Nanobody designs against a DEAD/DEAH box helicase

A tyrosine at the end of a helix, with a phenylalanine in the following loop, marks this site on a DEAD/DEAH box helicase from Enterobacteriaceae.

Target sequence, possibly a single domain: MNQRRKVITYVDAICGSGKSTTLQHYIKSSLLTNSEAIPPRFLLVMPTHELCGQVREELEQRRRVKSYHVDTETEAVNLLISTLEYDFQHSVIICTHQCFIHYCYRAALETELQNLLRNFSIFVDE

Starting nanobody: QVQLVESGGGLVQAGGSLRLSCAASGITLNDATTGWYRQAPGKERELVAGIRAGSTKTYYADSVKGRFTISRDNAKNTVYLQMNSLKPEDTAVYYCAARLPSDPNRVYWGQGTQVTVSS

All structures and outcomes here are computed, and none is confirmed by experiment. Numbering runs sequentially along each chain, without an antibody scheme. Every change is made to the reference, the best nanobody so far, and is carried forward only if the new design replaces it.

1. Problem: What do R52I, R99W and D103M do to the starting nanobody? Solution: The design ranks far worse and has no reliable pose. In the reference, R52 in CDR2 forms salt bridges with target E85 and E110. In CDR3, R99 hydrogen-bonds to the target's E85 backbone and lies against its F88, while D103 only grazes target I38. Losing the arginines' polar contacts is a plausible cause.

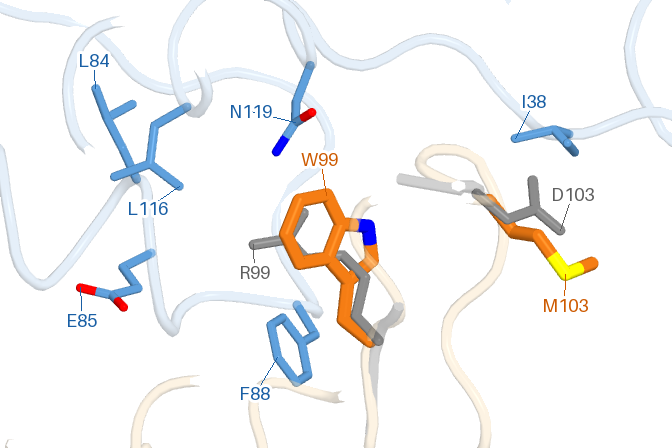
R99W and D103M overlaid on the earlier pose near target I38, E85 and F88, with old side chains gray, new ones orange and target residues blue. The close-ups each come from a single predicted structure, whose polar contacts are dashed; the text goes by what most predictions agree on, which may be fewer bonds.

2. Problem: How does the nanobody fare with I51L, R52M and R99K? Solution: Predicted binding is far weaker, with no clear placement. Binder I51 only brushes target Y86, so the arginines are likelier explanations. Methionine cannot form the salt bridges of R52, and lysine keeps the charge of R99 without its flat, hydrogen-bonding guanidinium group.

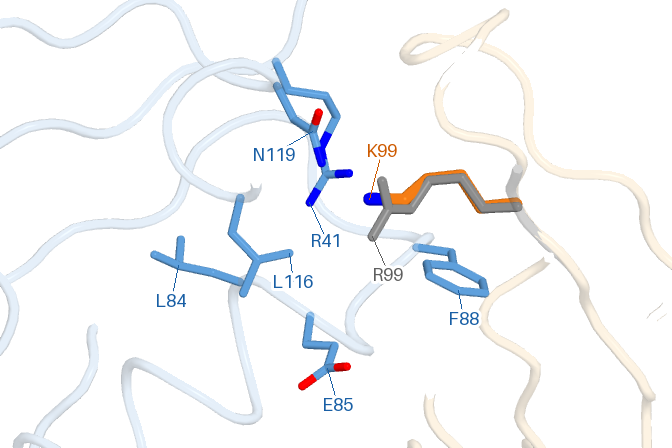
R99K overlaid on the earlier pose near target R41, E85 and F88.

3. Problem: What follows from G54N, T56D and V107F? Solution: The design ranks better and becomes the reference. In CDR3, V107 touches only target F88, whereas the larger F107 also reaches target R41. Binder N105 gains contact with that arginine and a hydrogen bond to the target's N119 backbone. Neither CDR2 position makes steady contact before or after, so the added ring is the likeliest contributor.

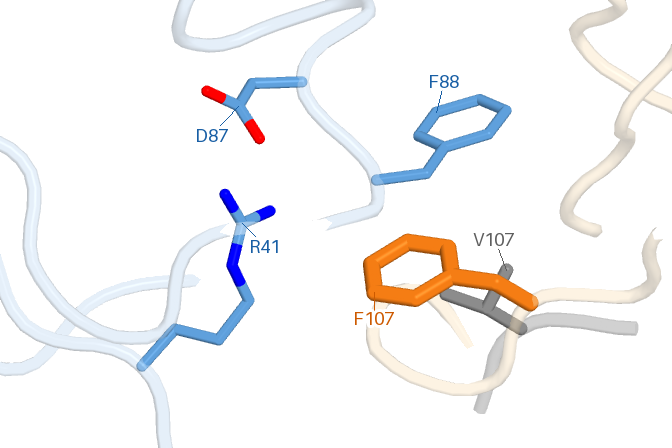
V107F beside target R41, D87 and F88.

4. Problem: What is the effect of T34F and A98I? Solution: This design is expected to be a weaker binder. Before and after, position 34 in CDR1 only grazes target Y86, as position 98 in CDR3 does target F88. Binder R52 even gains a salt bridge with target E112, so the contacts do not explain the decline.

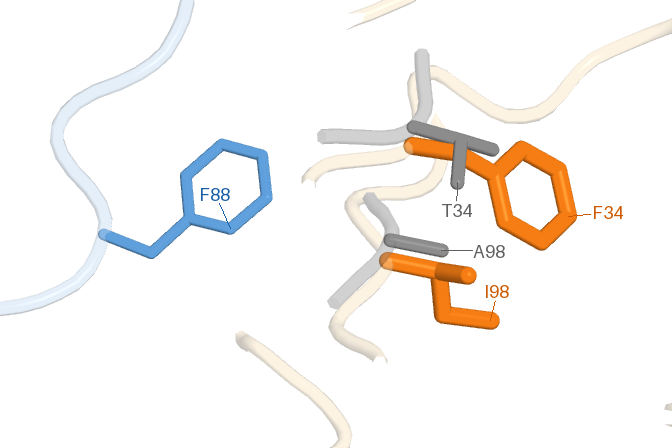
T34F and A98I with target F88.

5. Problem: How do I51R, R52H and R106I compare with the reference? Solution: Together they rank far worse, leaving the pose uncertain. Histidine is shorter than arginine and mostly neutral, so it probably cannot sustain the salt bridges to target E85 and E110. Placing a charge at binder position 51, or disturbing the contact of R106 with target I38, may also matter.

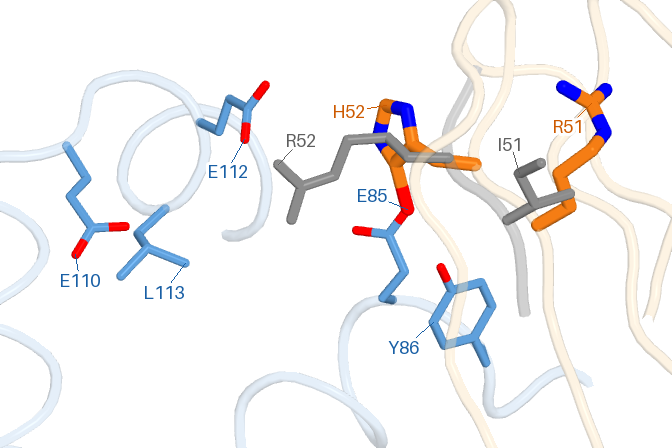
R52H and I51R near target E85, Y86, E110 and E112.

6. Problem: What happens with Y59L, R99A and F107I? Solution: Predicted binding is far weaker, and no dependable complex emerges. In the reference, Y59 in CDR2 rests on target S82 and Y86, while R99 and F107 both meet target F88. The smaller replacements probably cover both target rings less well, and alanine cannot supply the side-chain hydrogen bond of R99.

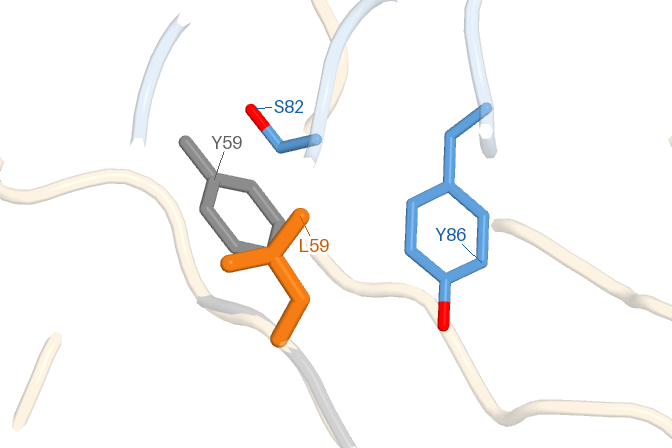
Y59L overlaid on the earlier pose beside target S82 and Y86.

7. Problem: Where do N30R, G35P and A53S leave the design? Solution: It is expected to be a stronger binder and becomes the reference. G35 in CDR1 has no steady contact, but proline touches both target Y86 and F88, plausibly filling space with its compact ring. Framework Y37 gains a hydrogen bond to the target's F88 backbone and contact with its Q89, while binder R52 stops packing against target E112. Positions 30 and 53 still make no steady contact.

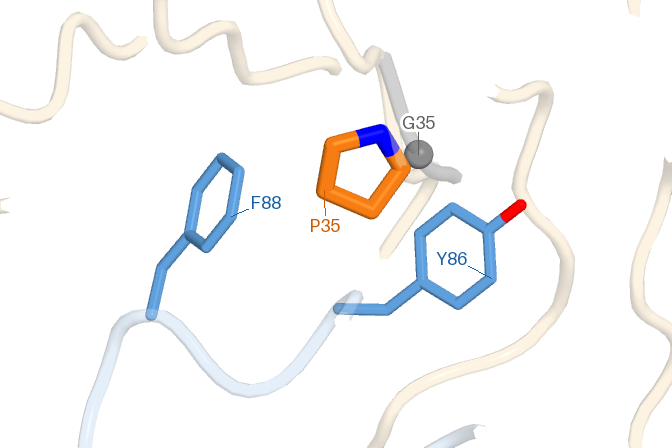
G35P beside target Y86 and F88.

8. Problem: What comes of P35G, K57S and F107I? Solution: The design ranks far worse and cannot be placed with confidence. K57 in CDR2 only skims target Y86 and E110. The other two changes remove rings that sit against target F88, which seems the greater loss.

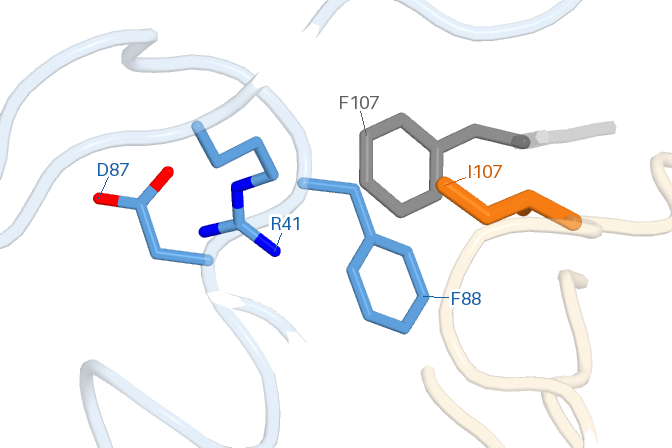
F107I near target R41, D87 and F88.

9. Problem: How does the interface respond to P35G, R106V and F107G? Solution: Predicted binding is far weaker. G35 merely grazes target F88, V106 hardly reaches target I38, and G107 loses the packing against target R41 and F88. Binder Y37 also loses its packing against target Q89, N105 loses its hydrogen bond, and R99 approaches the like-charged target R41. These costs apparently outweigh a new salt bridge from binder R52 to target E112.

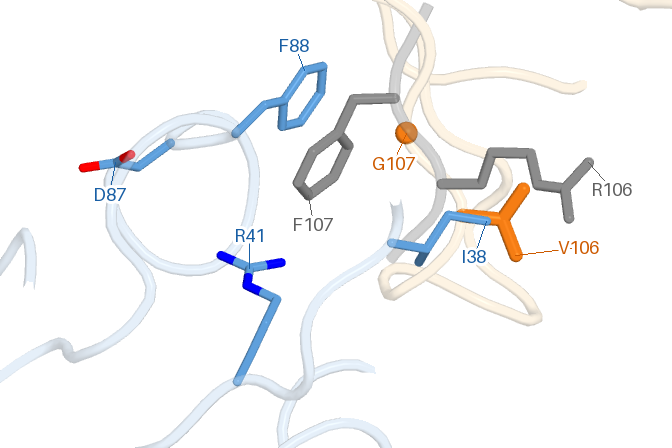
F107G and R106V with target I38, R41 and F88.

10. Problem: What do two tyrosines, R52Y and F107Y, bring? Solution: The design is expected to be a far weaker binder, with no trustworthy pose. Tyrosine cannot replace the salt bridge from R52 to target E85. Position 107 keeps its ring but adds a hydroxyl, whose effect cannot be separated here.

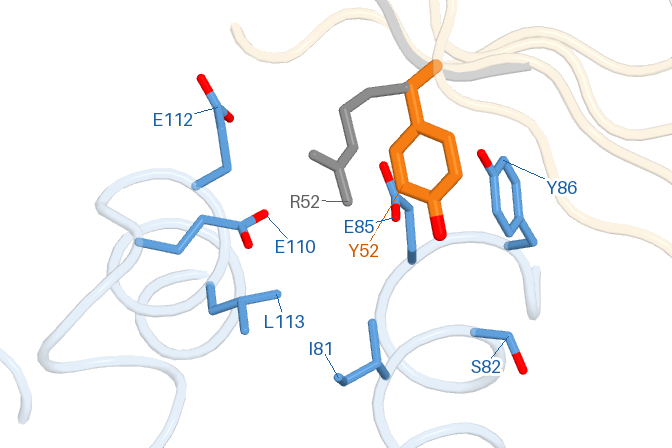
R52Y overlaid on the earlier pose near target E85, Y86 and E110.

11. Problem: What results from I51Y, Y59G and N105D? Solution: The design ranks far worse, and its placement is unresolved. Glycine removes the ring that meets target S82 and Y86. Unlike N105 in CDR3, aspartate cannot donate a side-chain hydrogen bond to the target's N119 backbone, although its charge might suit target R41. Either change, or the extra bulk at position 51, could be responsible.

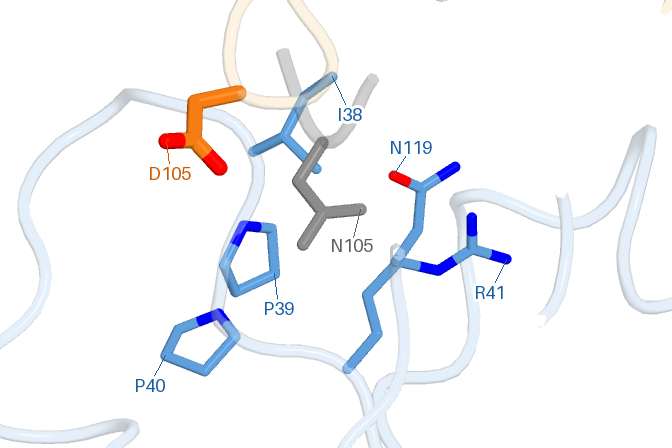
N105D near target I38, R41 and N119.

12. Problem: How do P101N and D103E in CDR3 fare? Solution: Predicted binding is stronger, and this design becomes the reference. Position 101 has no steady target contact in either form, and E103 gives up the faint touch of D103 on target I38. The contacts do not account for the gain, though an effect on loop shape is possible.

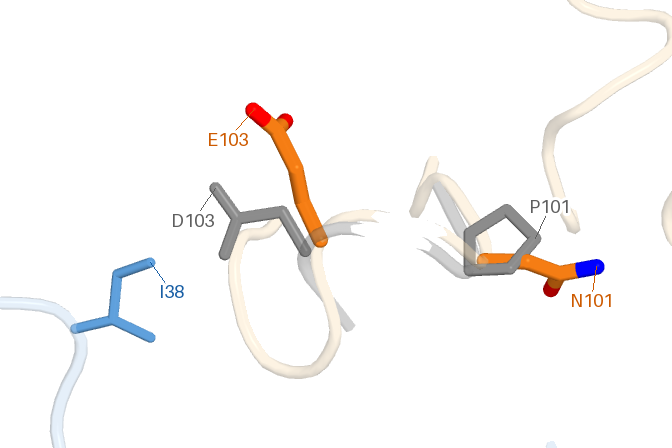
D103E and P101N with target I38.

13. Problem: What do G50R and Y59V do in CDR2? Solution: They make predicted binding far weaker and leave no convincing pose. G50 lightly touches target Y86, so a long arginine may crowd that ring. Valine probably covers the same ring less well than Y59 does.

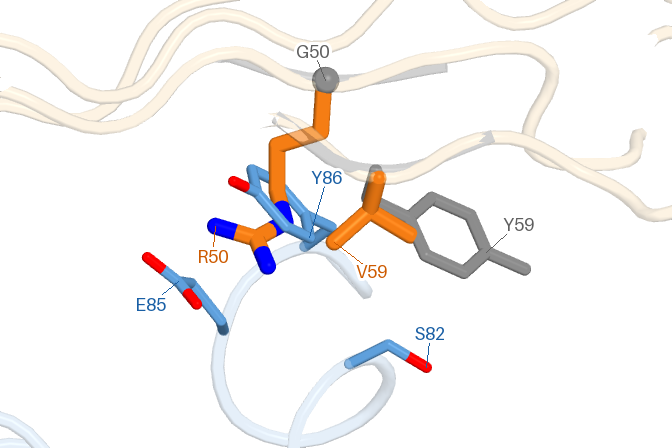
G50R and Y59V overlaid on the earlier pose near target S82, E85 and Y86.

14. Problem: What if S53A and F107V restore two starting residues? Solution: The design ranks far worse. V107 still meets target F88 but no longer target R41. Binder N105 loses its contacts with target R41 and N119, and like charges approach: binder E44 near target E60, and binder R99 near target R41. Position 53 has no steady contact either way, which points to the missing ring without proving it.

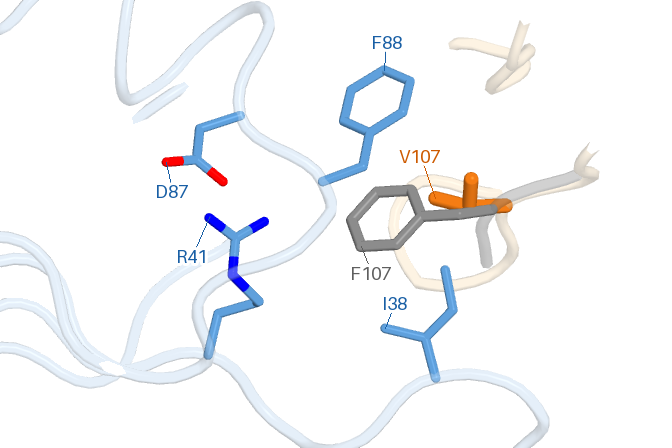
F107V near target I38, R41 and F88.

15. Problem: What is the outcome of T33Q and F107L? Solution: The design is expected to be a far weaker binder, and its pose is in doubt. T33 in CDR1 sits against target Y86, where the longer glutamine may not fit. Leucine is hydrophobic but lacks the flat face that F107 offers target R41 and F88.

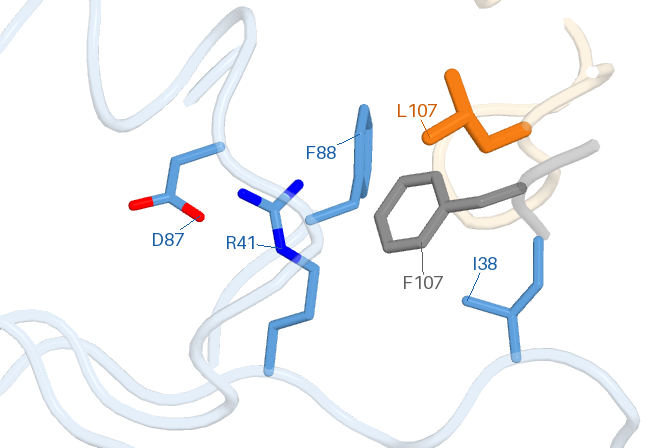
F107L beside target I38, R41 and F88.

Design 12 is the best overall, ranking far better than the start with a confidently predicted interface. It carries N30R, G35P, A53S, G54N, T56D, P101N, D103E and V107F.

Final sequence: QVQLVESGGGLVQAGGSLRLSCAASGITLRDATTPWYRQAPGKERELVAGIRSNSDKTYYADSVKGRFTISRDNAKNTVYLQMNSLKPEDTAVYYCAARLNSEPNRFYWGQGTQVTVSS

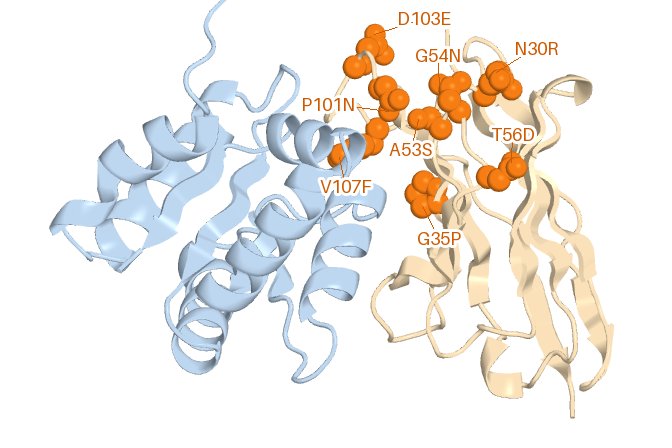
The final complex, with the target pale blue, the binder pale orange and side chains that differ from the start as orange spheres.

The predictions favor a binder that encloses the target's two aromatic rings. Binder T33, L47 and Y59 surround target Y86, binder A97, R99, F107 and W109 surround target F88, and a compact proline at position 35 touches both. Phenylalanine at 107 extends this packing to target R41.

Around that core, they favor arginine at 52 facing target E85 and E110, and hydrogen bonds to the target backbone from Y37, R45, R99 and N105. They disfavor designs that replace R52 or R99, remove the rings at 35, 59 or 107, or add bulk at 33, 34, 50 or 98. Because every design combines changes, each preference at a single position remains an inference.